# Nanobody variants against a RelE/ParE family toxin

The target was a type II toxin-antitoxin system RelE/ParE family toxin.

Target sequence: MISIRWSRKASKQLNKIQKADKKQILEAVDTLSGFPYVLNVKALSNHKYDYRLRVGRYRILFNHIEKIHILSIEEVKKRDDNTY

Starting nanobody, numbered sequentially along the chain: QVQLVESGGGLVQAGGSLRLSCAASGFTFNLGLMAWFRRAPGKEREFVAYISSSGKYIEYTDSVKGRFTISRDHAKNTVSLQMNSLRPEDTAVYYCAKNQTIGLIILSYWGQGTRVTVSA

Folding the sequences together gives this model.
């Protein structure tokens, strides 16, 4: 299975999230070790990040760094935070 | 020291059943994803199934859907694979894998594998 790392930015964002949602995000991120056999992942086009994992109202933005065989979690964003 | 030990492999005729088991020990918080992979002779290791810590997320590779069932016992920190309607193509070494989070890194650990042979 592929290794996963949390960026410092994503880790700080996660730590601001309520305990119940944080638990759900962590369990869903754990399934990224089975990439590409993972539900709720979408490849992003013309975007800063390669992929997004959907977890309820949250989006987990990550890159696949193929040379070192890792997934790097770059941001954790709430969908409502991106709505006007 | 983390350790994964598979058991339950063997020789079985096509159409038969086997139950694989994997015991995990030495892990901090026995909550990480657990999975089964397999490697047929001369082929790359391929995904078979995974199950998340709560059991909320379960996935199978298409060729085993409806025949294989992954399950997990949190109290014993074990994962099992019930394999029914076995085919010669299921012949492989089956590997257990488990995630552990260390700081900001999620690492996967592998067992030694258990051999499954399905004869025609």
């Amino acid at each position: 299975m592929i290794s996963i790392r949390w960026s410092r930015k994503a880790s700080k964002q996660l730590n601001k999230i309520q305990k119940a949602d944080k638990k759900q995000i962590l369990e869903a991120v754990d399934t990224l070790s089975g990439f590409p056999y993972v539900l709720n992942v979408k490849a992003l086009s013309n975007h800063k990040y390669d992929y997004r994992l959907r977890v309820g109202r949250y989006r987990i933005l990550f890159n696949h760094i193929e040379k070192i065989h890792i997934l790097s979690i770059e941001e954790v964003k709430k969908r409502d935070d991106n709505t006007y | 020291q983390v350790q994964l030990v598979e058991s339950g492999g063997g020789l079985v005729q096509a159409g038969g059943s086997l139950r694989l088991s994997c015991a995990a020990s030495g892990f901090t918080f026995n909550l990480g994803l657990m999975a089964w992979f397999r490697r047929a002779p001369g082929k790359e290791r391929e995904f078979v199934a995974y199950i998340s810590s709560s059991g909320k997320y379960i996935e199978y590779t298409d060729s085993v859907k409806g025949r294989f069932t992954i399950s997990r016992d949190h109290a014993k920190n074990t994962v099992s694979l019930q394999m029914n309607s076995l085919r010669p193509e299921d012949t492989a070494v089956y590997y257990c894998a488990k995630n552990q989070t260390i700081g900001l890194i999620i690492l996967s650990y592998w067992g030694q594998g258990t051999r499954v042979t399905v004869s025609a």

All structures and outcomes below rest on computed predictions of the interface, not on measurements.

## 1. Y57E

The Y57E form of the binder was predicted to grip the target far less tightly than the starting design, which remained the template for further edits. In CDR2, Y57 had rested against the target's helical residues E27, A28 and T31. The mutant had no reliable binding pose, probably because glutamate could not replace that broad aromatic contact.

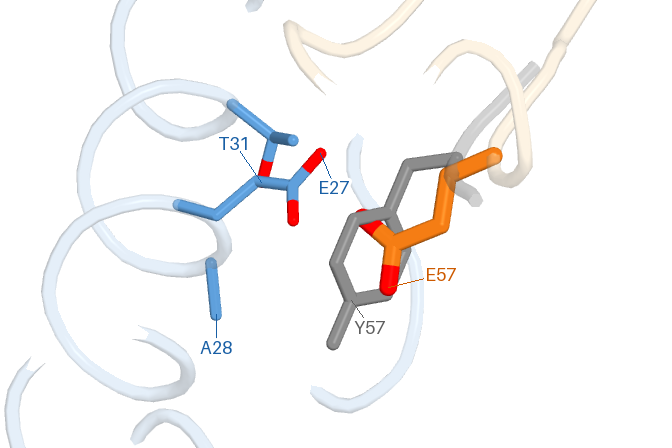
Y57E overlaid on the template's pose near target E27, A28 and T31, with the old side chain gray, the new one orange and target residues blue. Here and below, any dashes link polar atoms that lie close in one sampled model; the text goes by what most predictions agree on, which may be fewer bonds.

## 2. K56N, A97W and N99K

Versus the template, the K56N/A97W/N99K mutant was predicted to bind far worse. CDR3 residue N99 had hydrogen-bonded to target D30 and S33, whereas binder K56 and A97 had only grazed target E27 and M1, respectively. No dependable pose emerged. Losing the asparagine's bonds was a plausible cause, though the edits were not separated.

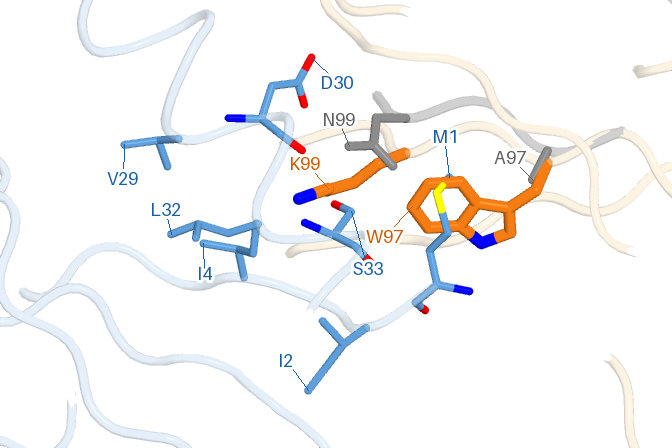
N99K and A97W overlaid on the template's pose near target M1, D30 and S33.

## 3. G55R

G55R produced essentially unaltered predicted binding, and the template was kept. Both glycine and arginine at this CDR2 position merely brushed target E27, suggesting room for a long side chain but little for it to engage.

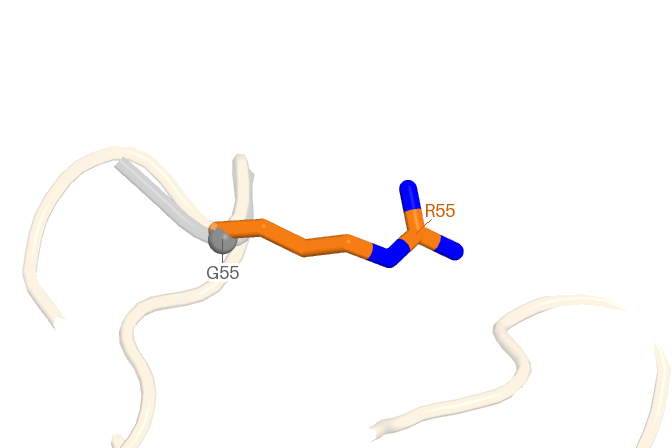
G55R, with no target residue close enough to be drawn.

## 4. S53T and Y57R

The S53T/Y57R form was expected to hold the target far less tightly and could not be placed with confidence. In CDR2, S53 had hydrogen-bonded to target E27 through both backbone and side chain. Threonine may have disturbed this, while removing Y57 again took the ring off the target helix.

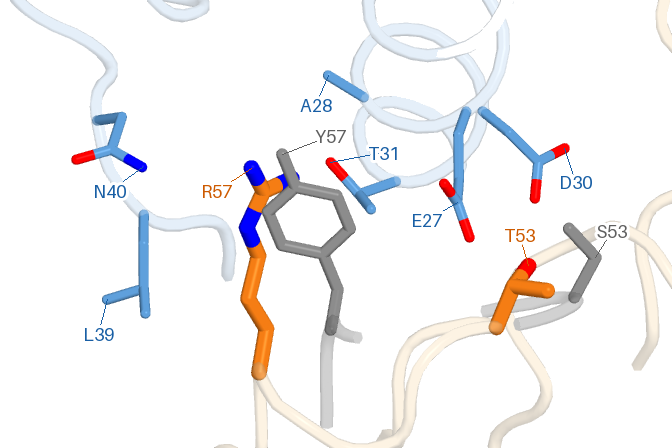
Y57R and S53T near target E27, A28 and T31.

## 5. I106F

Against the template, I106F was modelled as binding far worse. CDR3 residue I106 had lain against target strand residue I4, their backbones joined by hydrogen bonding. Phenylalanine touched target S3 and I4 but lost that pairing, suggesting that a ring fitted poorly beside the strand.

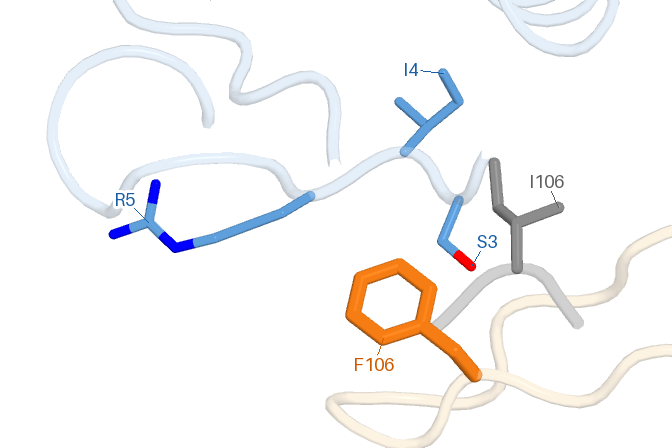
I106F near target S3, I4 and R5, with the template overlaid on the mutant's pose.

## 6. N99S

N99S produced much weaker predicted binding and no reliable pose. Serine was probably too short to reproduce the amide's hydrogen bonds to target D30 and S33. This single edit showed that binder N99 mattered in its own right.

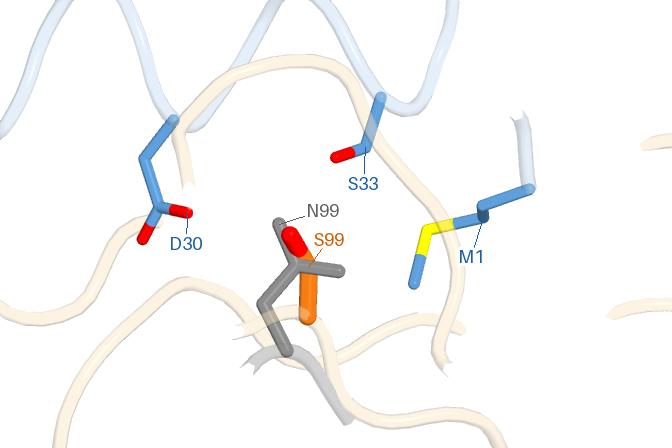
N99S overlaid on the template's pose near target M1, D30 and S33.

## 7. E59Q

The E59Q form was predicted to grip the target more tightly and became the template. This CDR2 position touched target L39 before and after, while framework W110 lost contact with target M1. A neutral amide may have suited the neighbouring leucine better than a charge, but the contacts did not explain the gain.

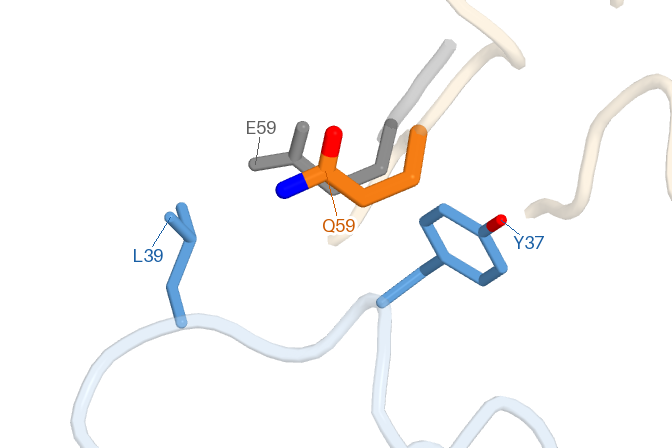
E59Q near target Y37 and L39.

## 8. L33V, L104G and S108I

Versus the new template, L33V/L104G/S108I was computed to bind far worse. In CDR1, V33 lost the backbone hydrogen bond to target D30. In CDR3, G104 kept its backbone pairing with target W6 but had no side chain to rest there, and I108 reached target I2 as well as M1. Binder S53 and N99 also lost some hydrogen bonding, so no single edit could be blamed.

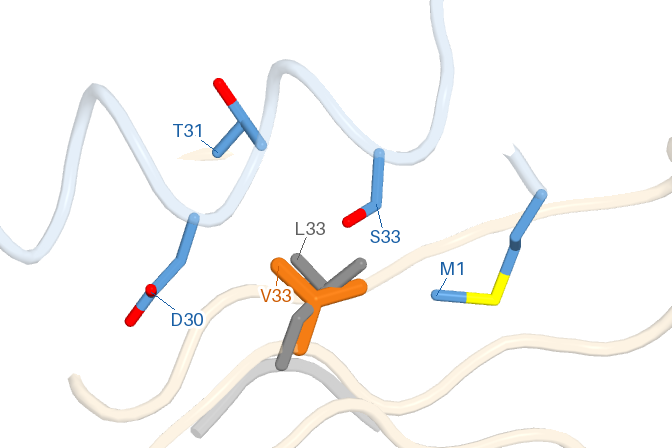
L33V near target M1, D30, T31 and S33.

## 9. S54N, N99K and L104V

Together, S54N, N99K and L104V produced much weaker predicted binding, with no trustworthy pose. Binder S54 had hydrogen-bonded to target E27, and binder L104 had paired with target W6. Given the N99S result, replacing N99 may have been sufficient, although the other edits could have contributed.

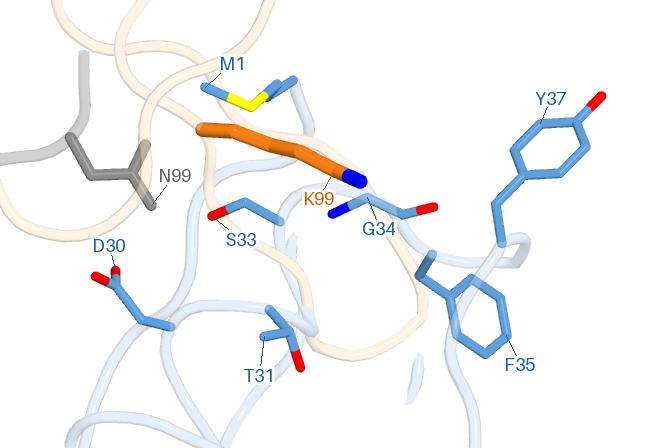
N99K overlaid on the template's pose near target D30, T31 and S33.

## 10. G32R and Y57R

The G32R/Y57R form was predicted to grip far less tightly, and its placement was uncertain. CDR1 residue G32 had only skimmed target D30. The drop resembled those of earlier mutants lacking the Y57 ring, though an effect of G32R could not be excluded.

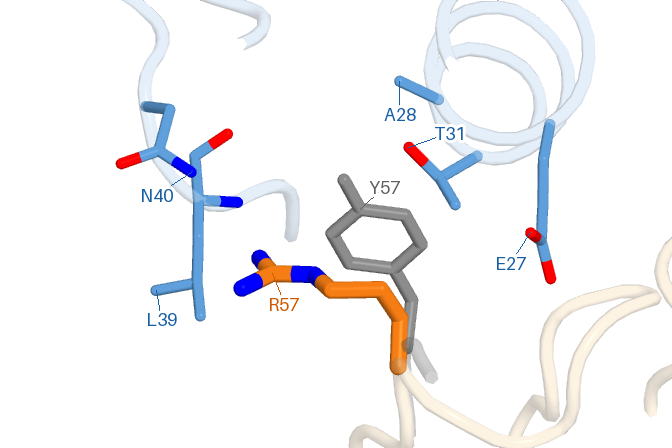
Y57R overlaid on the template's pose near target E27, A28 and T31.

## 11. F29S and G32N

Compared with the template, F29S/G32N was predicted to bind better, and both CDR1 edits were carried forward. N32 leaned on and hydrogen-bonded to target D30, which binder L33 now also nestled against, while binder Y50 lost contact with target G34. Binder position 29 had no consistent target contact in either form, but F29S could have acted indirectly through the loop's shape.

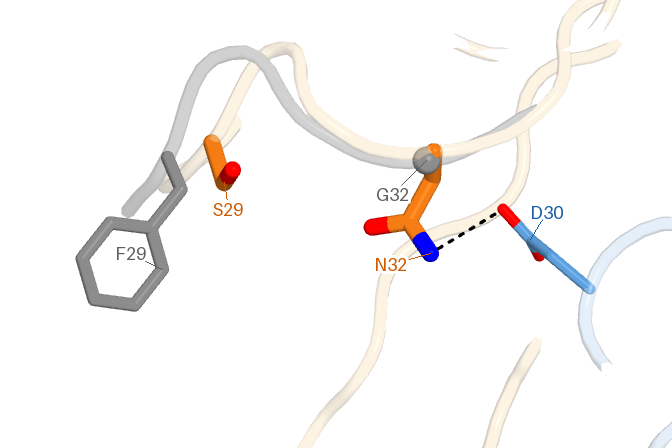
G32N and F29S with target D30.

## 12. I106H

I106H produced much weaker modelled binding. Histidine kept the backbone pairing with target I4 and added a hydrogen bond to target D30, so the contacts did not account for the loss. Taken with I106F, the result suggested that this site preferred a branched aliphatic side chain to a ring.

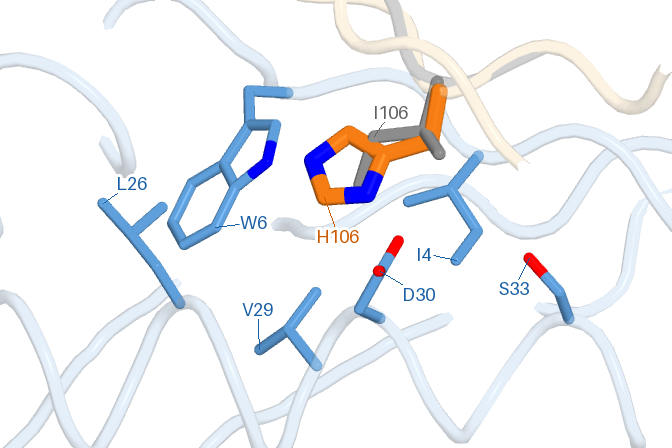
I106H near target I4, W6 and D30.

## 13. N32G, Q59E and S108V

The N32G/Q59E/S108V form was predicted to grip more tightly and became the template. The first two edits restored starting residues: G32 gave up the hydrogen bond to target D30, and E59 still touched target L39. In CDR3, V108 contacted target I2 as well as M1, while binder N99 gained contact with target M1 and binder Y50 regained target G34. Valine's fit against the nonpolar N-terminus was a plausible cause, but was not tested alone.

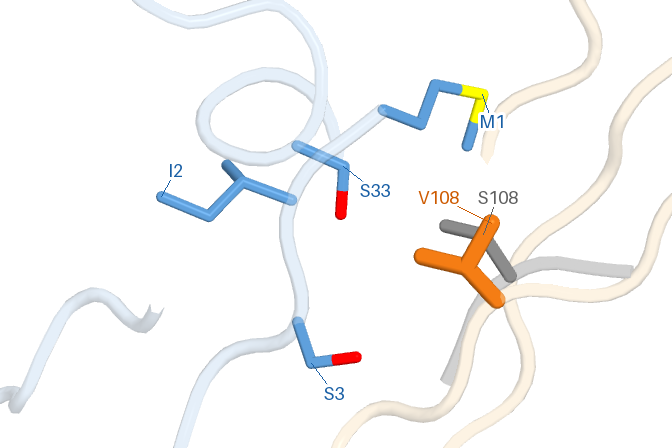
S108V near target M1, I2, S3 and S33.

## 14. L33F and L107F

Versus this template, L33F/L107F was expected to bind far worse, and no dependable pose emerged. Binder L33 had sat against target D30 and T31, whereas CDR3 residue L107 had scarcely reached target S3. A poor fit of the ring against the helix was the likelier, though unproven, explanation.

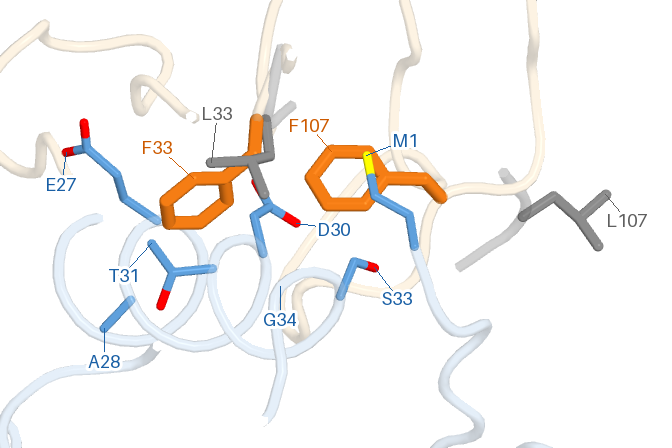
L33F and L107F overlaid on the template's pose near target M1, D30 and T31.

## 15. Q100R, I105E and L107E

The CDR3 edits Q100R, I105E and L107E produced much weaker predicted binding. Position 100 made no lasting contact either way, E105 lost isoleucine's contact with target R5 despite the complementary charge, and E107 no longer grazed target S3. Binder L104 also lost its backbone pairing with target W6, suggesting that the added charges unsettled the loop along the strand.

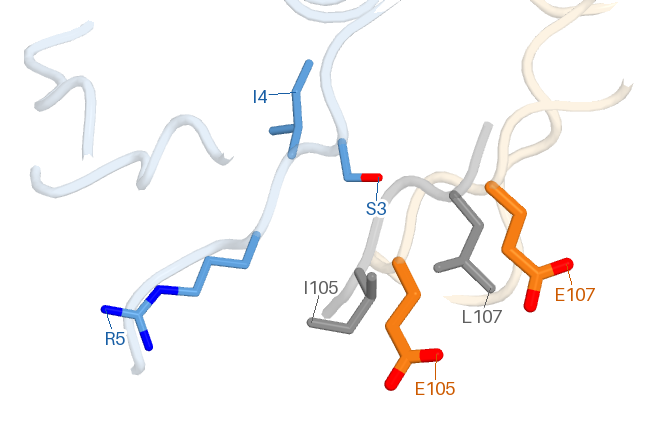
I105E and L107E near target S3, I4 and R5.

## 16. L33Y and A97G

The L33Y/A97G form was modelled as gripping far less tightly and could not be reliably positioned. Tyrosine again replaced the leucine facing target D30 and T31 with a ring, while glycine removed the methyl group that had touched target M1. Either change could have spoiled the fit.

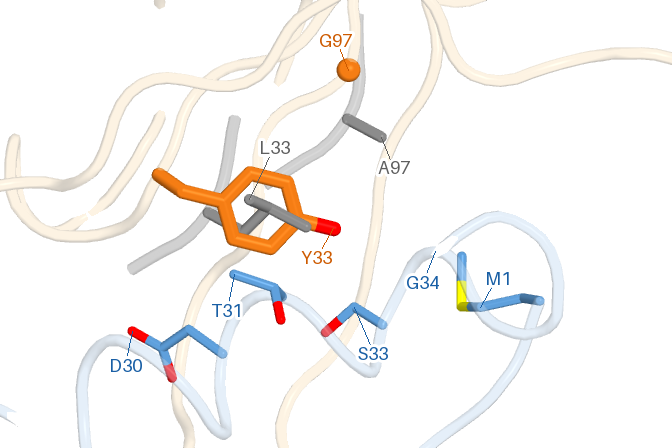
L33Y and A97G near target M1, D30 and T31.

## 17. L33H and S54K

Against the template, L33H/S54K was predicted to bind far worse, with no credible pose. Histidine replaced the leucine on the target helix, and lysine removed a hydroxyl bonded to target E27. Any attraction between lysine and that glutamate was apparently insufficient to offset the combined changes.

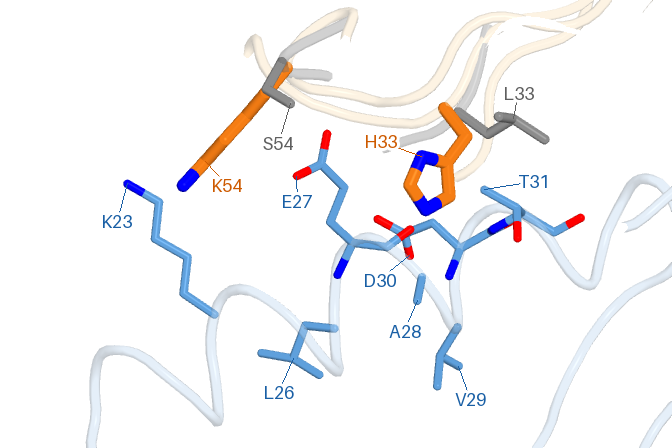
L33H and S54K overlaid on the template's pose near target E27, D30 and T31.

## 18. G32Y, Y57M and V108L

G32Y, Y57M and V108L produced much weaker predicted binding and an uncertain pose. Methionine, although nonpolar, may not have replaced tyrosine's flat surface on the target helix. The added bulk of binder Y32 near target D30, or of binder L108 near target M1 and I2, could also have interfered.

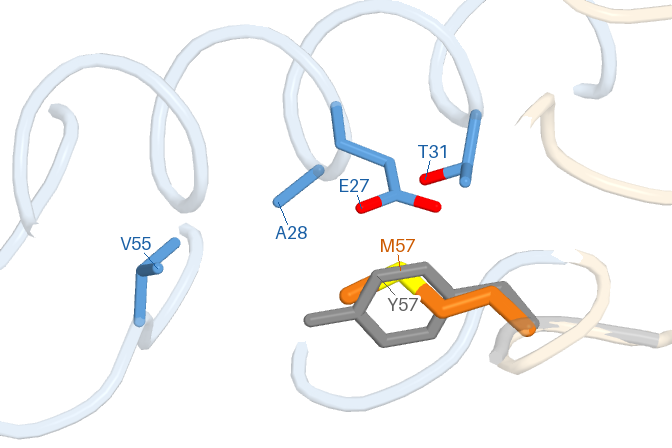
Y57M near target E27, A28 and T31.

## What the predictions favored

The best design was mutant 13, which differed from the start only by F29S and S108V and was predicted to bind far better, with a confidently modelled interface.

Final sequence: QVQLVESGGGLVQAGGSLRLSCAASGFTSNLGLMAWFRRAPGKEREFVAYISSSGKYIEYTDSVKGRFTISRDHAKNTVSLQMNSLRPEDTAVYYCAKNQTIGLIILVYWGQGTRVTVSA

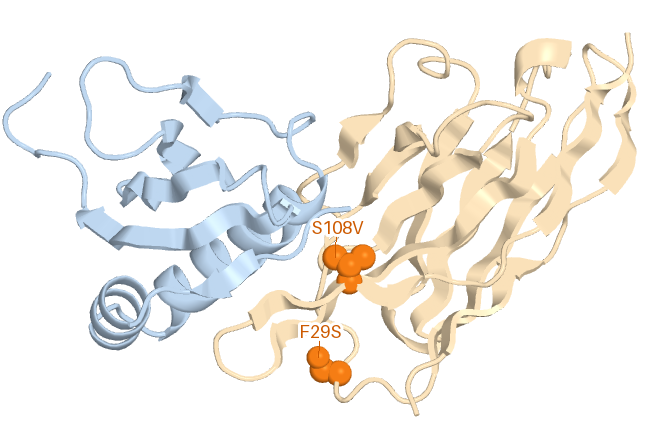
The final complex, with the target pale blue, the binder pale orange and the side chains changed by F29S and S108V as orange spheres.

Along the target helix, the predictions favored a binder with tyrosine at 57, leucine at 33, a hydrogen-bonding asparagine at 99 and serines at 52 to 54 around target E27. Along the target strand, they favored aliphatic binder residues L104, I105 and I106, with backbone pairing to target W6 and I4. The best design also set a small nonpolar V108 against target M1 and I2, and aromatic F47 and Y50 against target Y37.

Binder position 55 tolerated arginine, and improved designs carried glycine or asparagine at 32 and glutamate or glutamine at 59. The predictions disfavored replacing Y57 or N99 and placing a ring at 106. On the evidence of combined edits only, they also disfavored rings at 33 and acidic residues at 105 and 107.